# Design review of a minibinder against a Bacillales FeS cluster biogenesis domain-containing protein

Target sequence: MYFEMTKAAANFYKEELGVQKGEAVRFFVRGGEGFFFGVRKDECEPTDYQLKYNEVTFFIKPDDAWLYDGKKLVYQADNDKVGLLKA

Starting binder sequence: SKEEEEKRRRRELAEELMKKLEEIEKKLSKKEKEKFKEFINNFVIIFEGIEKSGTKAPAEMALEEAKALRNKAKGNKDLLKFAEYIIEKLQ

This is the structural model for those sequences.
């Protein structure tokens, strides 16, 4: 699995979610019309795909990997939000 | 195995569904393309995910997205049939 994120995107979510020491951030798949990726604080497991930025663990569960494989998260200053783009 | 056979069936179905979606998109008016733009984009992402993995997770997402499309597509026969076909095949 290949997945990356920019430092700015990681900082955006750390701030948006108020991430505390020892907490982890999950990228998951939302259902329904509209936007497909979701973000929330959640508990990471050893089998999850993990990235670490500024002492924050970001992770993707195996069942969600199909959306994120080959992608990167990029902070888009123009819109003040994060986009999921091809890596 | 039974799991590998299901993956193969899902990949084949996703290829078929991608072609059907492309054909439907060509027939849509500009207003319809804008109204259903997010559904079309989501189905492309989902079908590519099924083609790549064949696993149950993106297929379940296709089913959920098709149910949402069915509710919104009442004014478009082609999209309604497309949604109902996905539900029939994946339910």
């Amino acid at each position: 699995m290949y997945f990356e994120m920019t430092k700015a995107a990681a900082n955006f979510y750390k701030e948006e979610l108020g991430v505390q020491k020892g907490e982890a951030v999950r990228f998951f798949v939302r259902g329904g019309e509209g936007f497909f990726f979701g973000v929330r604080k959640d508990e990471c497991e050893p089998t999850d795909y993990q990235l670490k930025y500024n002492e924050v663990t970001f992770f993707i569960k195996p069942d969600d990997a199909w959306l994120y494989d080959g992608k990167k998260l990029v902070y888009q200053a123009d819109n003040d939000k994060v986009g999921l783009l091809k890596a | 195995s039974k799991e590998e056979e299901e993956k193969r069936r899902r990949r084949e179905l996703a290829e078929e569904l991608m072609k059907k979606l492309e054909e439907i998109e060509k027939k849509l008016s500009k207003k319809e393309k804008e109204k259903f733009k997010e559904f079309i984009n989501n189905f492309v992402i989902i079908f590519e995910g099924i083609e790549k993995s064949g696993t149950k997770a993106p297929a379940e997402m296709a089913l959920e997205e098709a149910k949402a499309l069915r509710n919104k597509a009442k004014g478009n026969k082609d999209l309604l049939k497309f949604a109902e076909y996905i539900i029939e095949k994946l339910q």

The target was an FeS cluster biogenesis domain-containing protein from Bacillales, possibly a single domain of it, and the binder was a helical minibinder of 91 residues. One side of the target site comprised the strand residues Val29 and Phe36 and the glycine-rich loop between them. The other comprised the helical residues Asp63, Trp66 and Leu67, followed by Asp69 in a loop.

At the start, Asn42 and Ile46 on binder helix 2 rested against target Phe36, and Lys52 on the same helix formed a salt bridge with target Asp69. On binder helix 3, Pro58 lay against target Trp66, while Met61 reached target Val29, Gly31, Phe36 and Trp66.

All structures and binding outcomes here were predicted by computer, and none was measured. Each round applied its edits to the working design, meaning the best binder up to that point.

Round 1. Glu38Asn, Ile46Tyr and Pro58Phe were together predicted to destabilize the complex severely. Binder Glu38 had grazed target Gly34, while Ile46 and Pro58 had met target Phe36 and Trp66 respectively. Larger aromatic side chains may have crowded those target rings, but the variant could not be placed reliably, so its contacts were unknown. The starting sequence remained the working design.

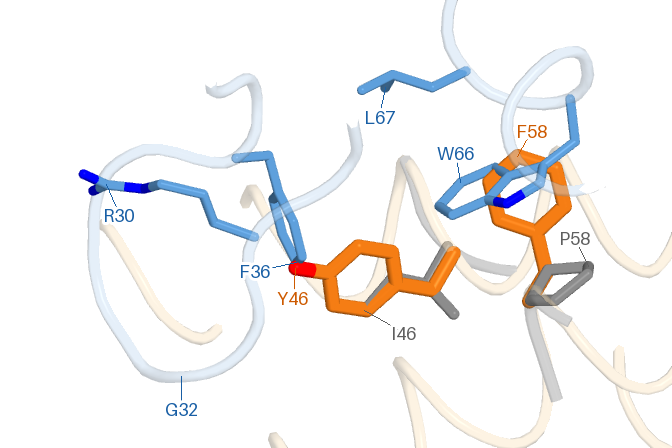
Pro58Phe and Ile46Tyr are overlaid on the earlier pose near target Phe36, Trp66 and Leu67, with old side chains gray, new ones orange and target residues blue. Dashes in these pictures mark polar contacts in a single prediction; a bond that most other predictions lack is treated as absent in the text.

Round 2. Glu22Lys, Lys56Glu and Met61Thr were predicted to stabilize the complex, and all three entered the working design. Binder positions 22 and 56 had no lasting target contact before or after. The shorter Thr61 kept target Trp66 but gave up methionine's reach to target Val29, Gly31 and Phe36. The contacts did not explain the gain, which could have come from an easier fit or from the rearranged surface charges.

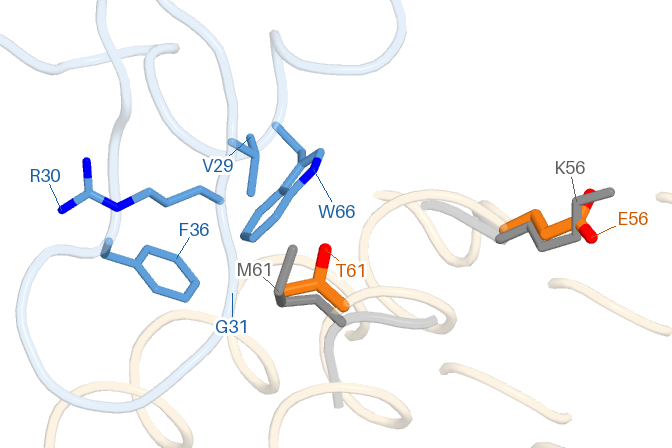
Met61Thr and Lys56Glu are shown with target Val29, Gly31, Phe36 and Trp66.

Round 3. The combination of Lys35His, Ile46Ala and Ala57Val was predicted to be highly damaging and was dropped. No dependable binding arrangement emerged. Binder Lys35 had made no regular contact, but alanine at 46 removed much of the side chain that had covered target Phe36. Valine also added branching where binder Ala57 had sat against target Asp63, so either lost packing or crowding could have contributed.

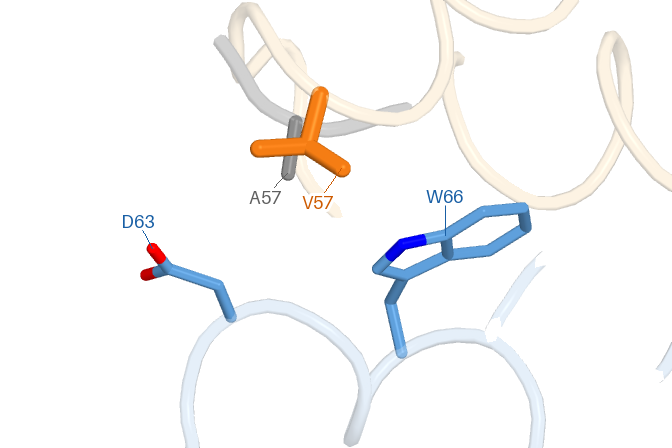
Ala57Val is shown beside target Asp63 and Trp66.

Round 4. Lys52Tyr with Glu65Ile was predicted to destabilize the complex greatly, and neither was kept. Tyrosine lacked the positive charge that had paired binder Lys52 with target Asp69. On helix 3, isoleucine replaced a glutamate that had brushed target Gly32 and Glu33. Losing the salt bridge was a plausible cause, although the variant's position was too uncertain to confirm it.

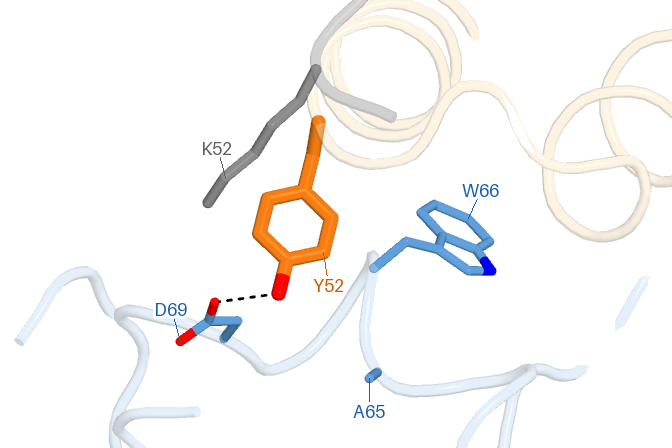
Lys52Tyr appears with target Ala65, Trp66 and Asp69.

Round 5. Glu38His, Ile46Met and Ala57Trp were predicted to be severely damaging and were discarded. Tryptophan needed far more room than binder Ala57 had occupied beside target Asp63, and methionine put a flexible chain where isoleucine had met target Phe36. Binder position 38 had been only marginally involved, at target Gly34. Without a trustworthy structure, crowding at 57 remained a conjecture.

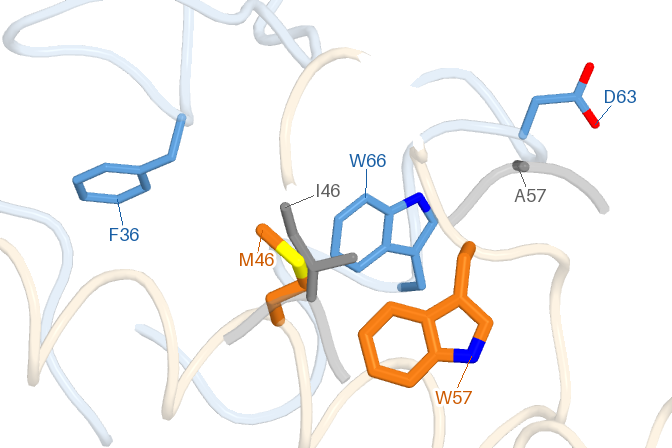
Ile46Met and Ala57Trp are drawn with target Phe36, Asp63 and Trp66.

Round 6. A large destabilization was predicted for Glu38Arg with Glu65Leu, so the working design stood. The two binder glutamates had only skimmed the target loop, Glu38 at Gly34 and Glu65 at Gly32 and Glu33. Such light contacts did not account for the variant's lack of a well-defined placement. Removing negative charge near target Glu33 was evidently not enough to help in this pairing.

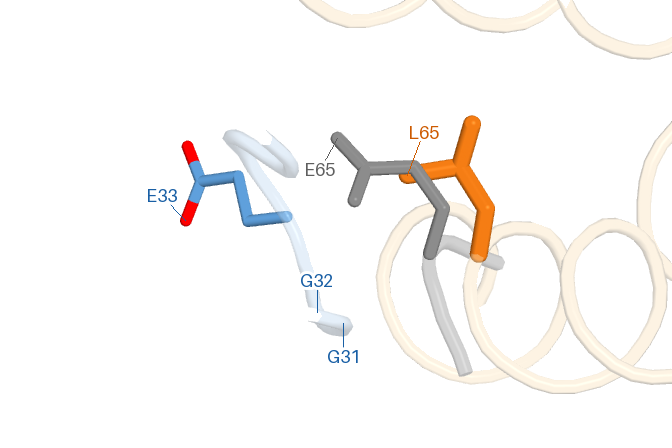
Glu65Leu is shown by target Gly31, Gly32 and Glu33.

Round 7. Phe39Leu, Pro58Leu and Lys72Phe were predicted to be very damaging as a set, which was not adopted. Binder Phe39 had no consistent target partner, whereas Pro58 had lain against target Trp66 and Lys72 had formed a salt bridge with target Glu33. The edits thus removed a compact ring and a charge pair at once. No reliable complex was obtained to show which mattered.

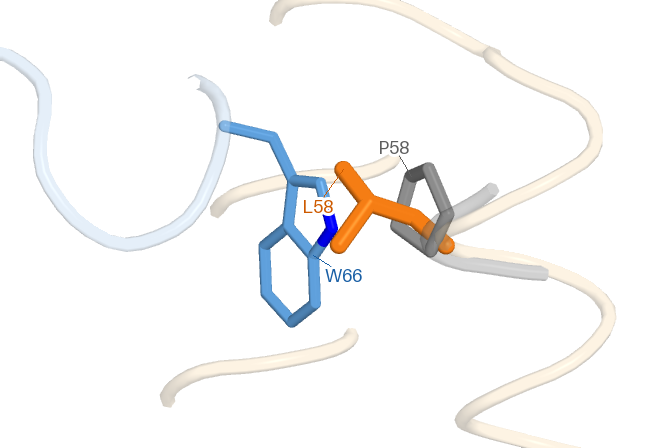
Pro58Leu is superimposed on the earlier pose beside target Trp66.

Round 8. Ile46Leu and Glu65Phe were predicted to destabilize the complex sharply and were set aside. Leucine preserved the size and hydrophobicity of the side chain facing target Phe36 but moved its branch point. Phenylalanine introduced a ring where glutamate had lightly met target Gly32 and Glu33. The binding geometry was unresolved, and the two effects could not be separated.

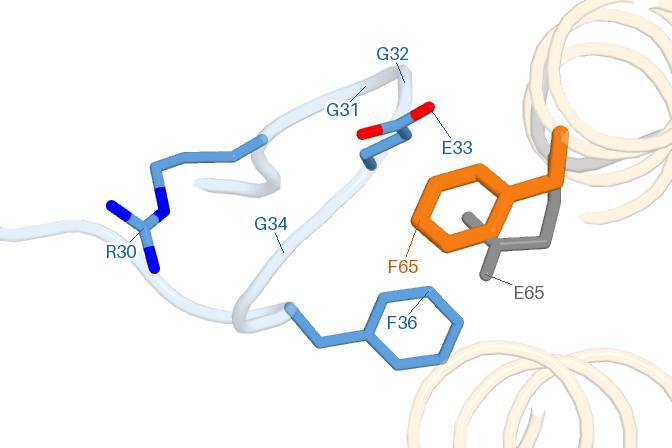
Glu65Phe appears with target Arg30 through Gly34 and Phe36.

Round 9. For Glu38His, Gly49Met and Glu65Arg the prediction was heavily damaging, and the working design was unchanged. All three binder positions had made glancing contacts: 38 and 65 with the target's glycine-rich loop, and 49 with target Trp66. Glycine may have left room for that tryptophan which methionine would fill, though the variant gave no credible placement to check.

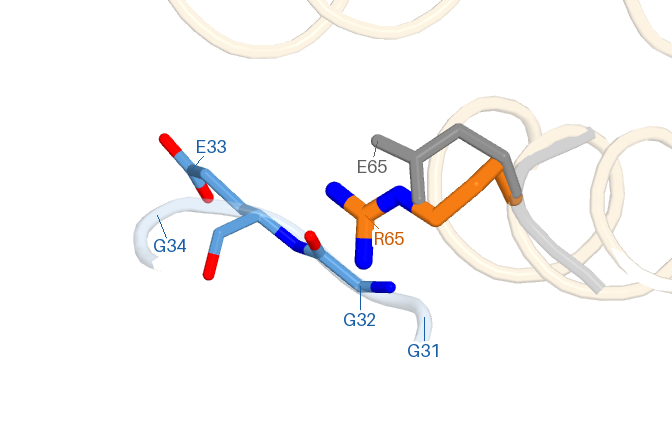
Glu65Arg is laid onto the earlier pose next to target Gly31 through Gly34.

Round 10. Asn42Met paired with Ile46Leu was predicted to destabilize the complex strongly and was rejected. Both original residues, a turn apart on binder helix 2, had pressed against target Phe36. Hydrophobic replacements might ordinarily suit an aromatic partner, yet this binder could not be positioned with confidence. Shape may have mattered more than hydrophobicity here.

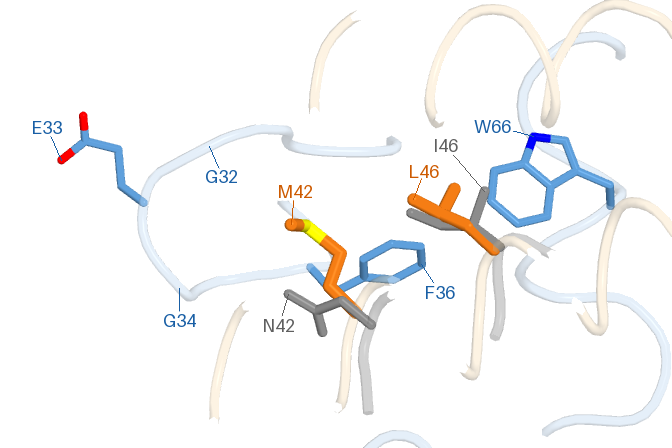
Asn42Met and Ile46Leu are shown with target Gly32 through Gly34, Phe36 and Trp66.

Round 11. Phe39Leu and Lys72Phe were predicted to be tolerated, with essentially no change, and were not carried forward. Binder position 39 stayed out of steady contact, and Phe72 lost the salt bridge to target Glu33 without finding another partner. That bridge therefore appeared dispensable. Round 7 had differed only by including Pro58Leu, which implicated the proline replacement in that loss.

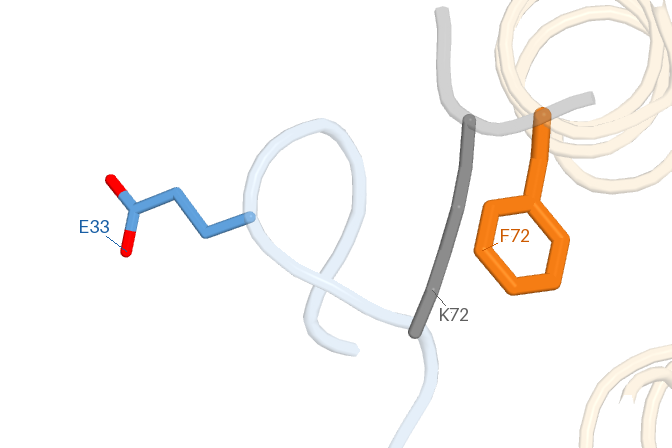
Lys72Phe is drawn with target Glu33.

Round 12. Phe39Leu with Ile46Leu was predicted to be damaging, though less so than the earlier losses, and was not kept. Binder Leu39 again had no regular contact. Leu46 lay against target Trp66 instead of target Phe36, and binder Thr61 lost its own contact with that tryptophan. Since Phe39Leu had been tolerated in round 11, the altered branching at 46 was the likelier cause.

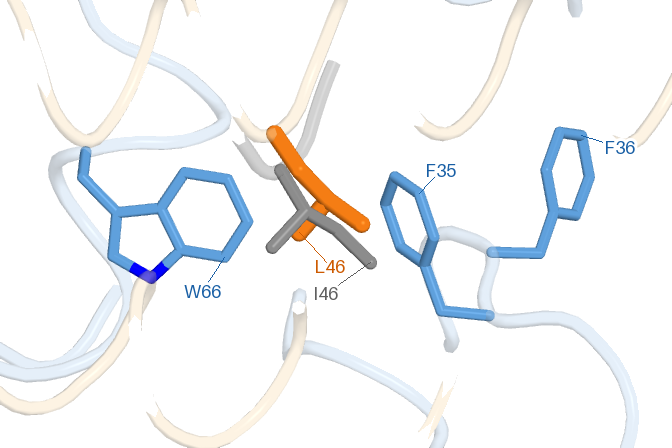
Ile46Leu is shown among target Phe35, Phe36 and Trp66.

Round 13. Ile45Gly, Ile46Leu and Pro58Glu were predicted to destabilize the complex severely and went no further. Both binder isoleucines had contacted target Phe36. Glycine removed one side chain and may have weakened helix 2, while glutamate put a charge where proline had met target Trp66. Any of these changes could have hurt, and the new contacts could not be established.

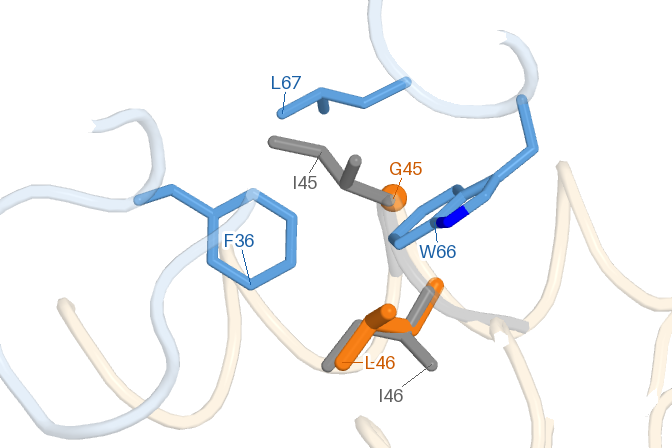
Ile46Leu and Ile45Gly are overlaid on the earlier pose with target Phe36, Trp66 and Leu67.

Round 14. Lys35Tyr, Pro58Val and Thr61Met were predicted to be highly damaging, leaving the working design as it was. Binder Lys35 had lacked a steady partner, while Pro58 and Thr61 had shared target Trp66. The variant had no convincing bound arrangement. Methionine at 61 had been compatible with the starting interface, so suspicion fell more on losing the proline, although that edit was not isolated.

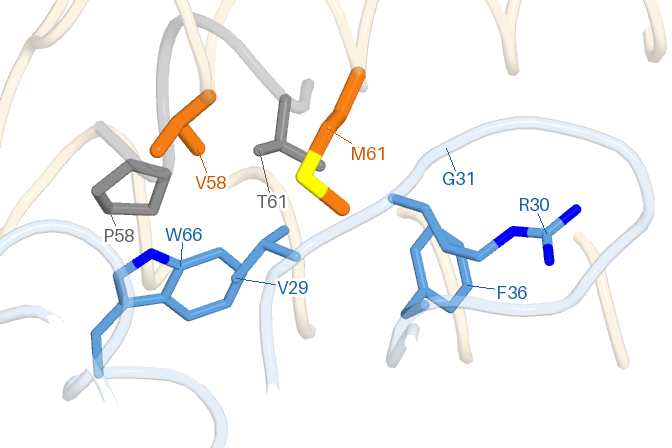
Thr61Met and Pro58Val appear with target Val29, Gly31, Phe36 and Trp66.

Round 15. Phe39Leu and Lys81Glu were predicted to leave the stability of the complex about the same, and neither was retained. Binder positions 39, on helix 2, and 81, on helix 4, made no persistent target contact in either form. A hydrophobic swap and a charge reversal outside the contact surface seemed to matter little.

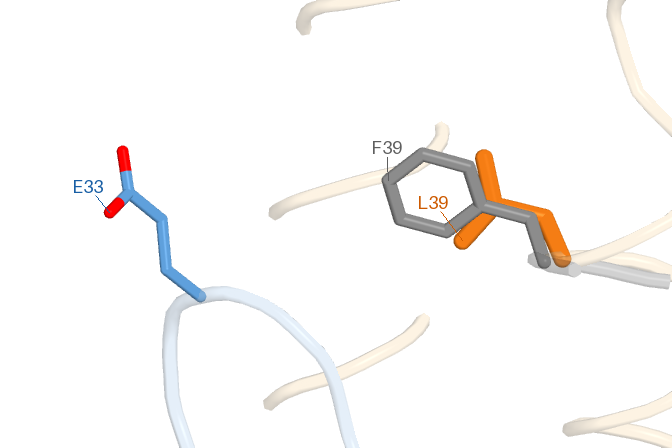
Phe39Leu is shown with target Glu33.

Round 16. Glu38Tyr and Asn42Leu were predicted to be strongly destabilizing and were discarded. Tyrosine added bulk where binder Glu38 had grazed target Gly34, and leucine replaced the polar amide that had rested on target Phe36. As in round 10, a variant with a hydrophobic residue at 42 could not be placed reliably. This hinted at a preference for asparagine, but both rounds included a second edit.

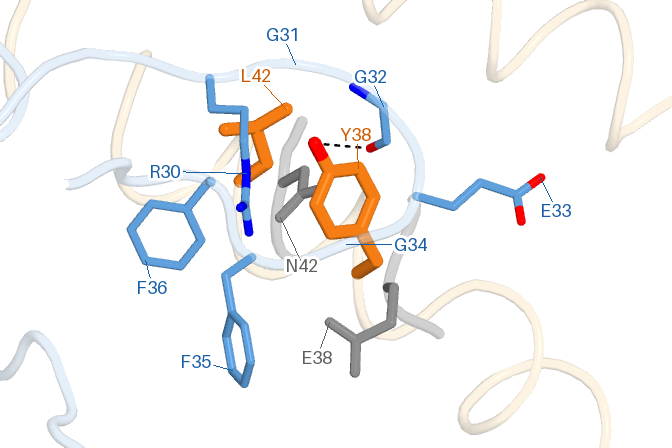
Glu38Tyr and Asn42Leu are drawn with target Arg30 through Phe36.

Round 17. Glu65Tyr and Ala83Leu were predicted to stabilize the complex greatly, and both joined the working design. Where glutamate had only brushed the loop, binder Tyr65 packed against target Glu33 and Phe35, and binder Ala68 gained contact with target Gly32 and Glu33. Binder Asn42, Ile45 and Ile46 now met target Phe35 rather than Phe36. Position 83 had no steady target contact before or after, so the tyrosine's broad ring was the likelier source of the gain, although Leu83 might have helped within the binder.

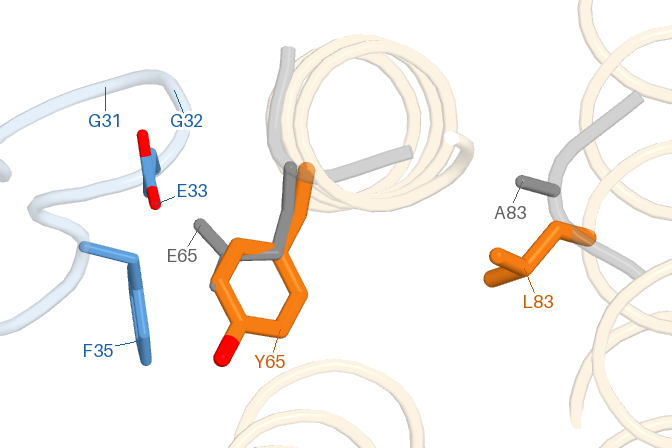
Glu65Tyr and Ala83Leu are shown with target Gly31, Gly32, Glu33 and Phe35.

Round 18. Ser53Ala with Tyr65His was predicted to be very damaging and was not adopted. Binder Ala53 settled against target Trp66, which serine had only skimmed. His65 kept target Phe35 and formed a hydrogen bond to the backbone of target Gly32, but left target Glu33, against which binder Lys72 now packed. Meanwhile, binder Lys52 lost its salt bridge to target Asp69, and binder Ala57 left target Asp63. The new contacts apparently did not compensate, perhaps because the binder had shifted.

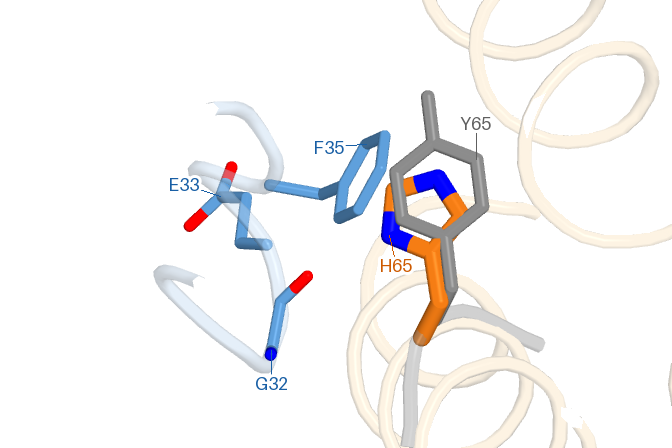
Tyr65His appears beside target Gly32, Glu33 and Phe35.

Round 19. Ile46Leu and Pro58Ile were predicted to destabilize the complex severely, so the working design was retained. Binder Ile46 had rested on target Phe35 and Pro58 on target Trp66, and no dependable placement survived their replacement. Both new residues were hydrophobic, which again suggested that the target's aromatic rings called for particular shapes.

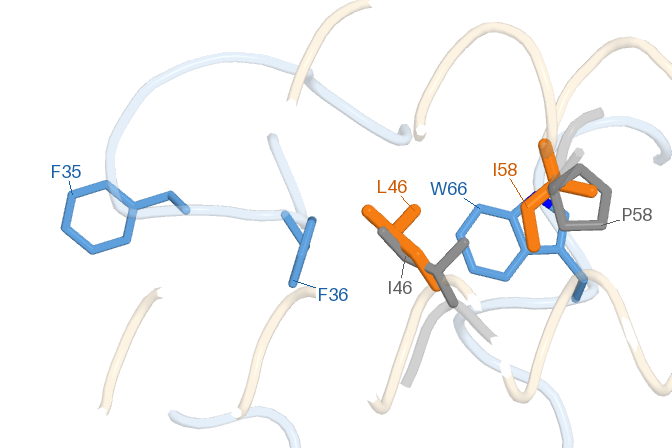
Ile46Leu and Pro58Ile are shown with target Phe35, Phe36 and Trp66.

The best design overall came from round 17. It carried Glu22Lys, Lys56Glu, Met61Thr, Glu65Tyr and Ala83Leu, and was predicted to form a far more stable complex than the starting binder, with a confidently modelled interface.

Final binder sequence: SKEEEEKRRRRELAEELMKKLKEIEKKLSKKEKEKFKEFINNFVIIFEGIEKSGTEAPAETALEYAKALRNKAKGNKDLLKFLEYIIEKLQ

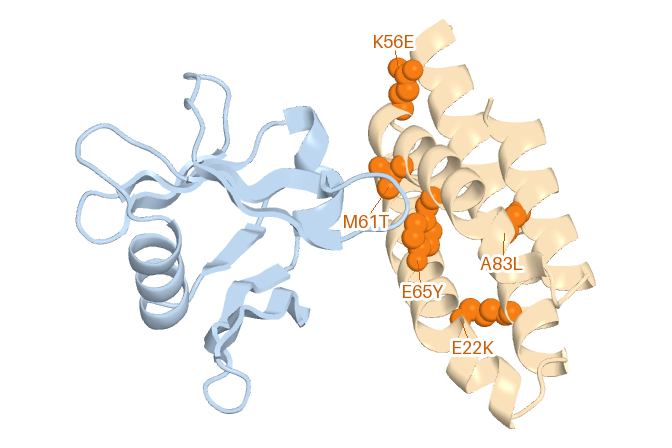
The whole final complex is shown with the target pale blue, the binder pale orange and side chains that differ from the start as orange spheres.

The predictions favored a binder that fitted closely around target Phe35 and Trp66. Binder Asn42, Ile45 and Ile46 lay against the phenylalanine, the compact Pro58 met the tryptophan, and Thr61 touched both. Along the target loop, the favored design had tyrosine at binder position 65 and a small alanine at 68. On the other side, it kept the small binder Ala57 against target Asp63 and the positive Lys52 opposite target Asp69. The salt bridge from binder Lys72 appeared optional when tested.

The clearest changes to avoid were replacements of binder Pro58 or Ile46, since every variant containing one was predicted to be damaging, even with the conservative leucine at 46. Evidence against bulk at 49 or 57, hydrophobic residues at 42 and loss of the charge at 52 was weaker, because accompanying edits could have been responsible. Overall, the predictions favored preserving the shapes around the target's aromatic rings while engaging its loop with a tyrosine.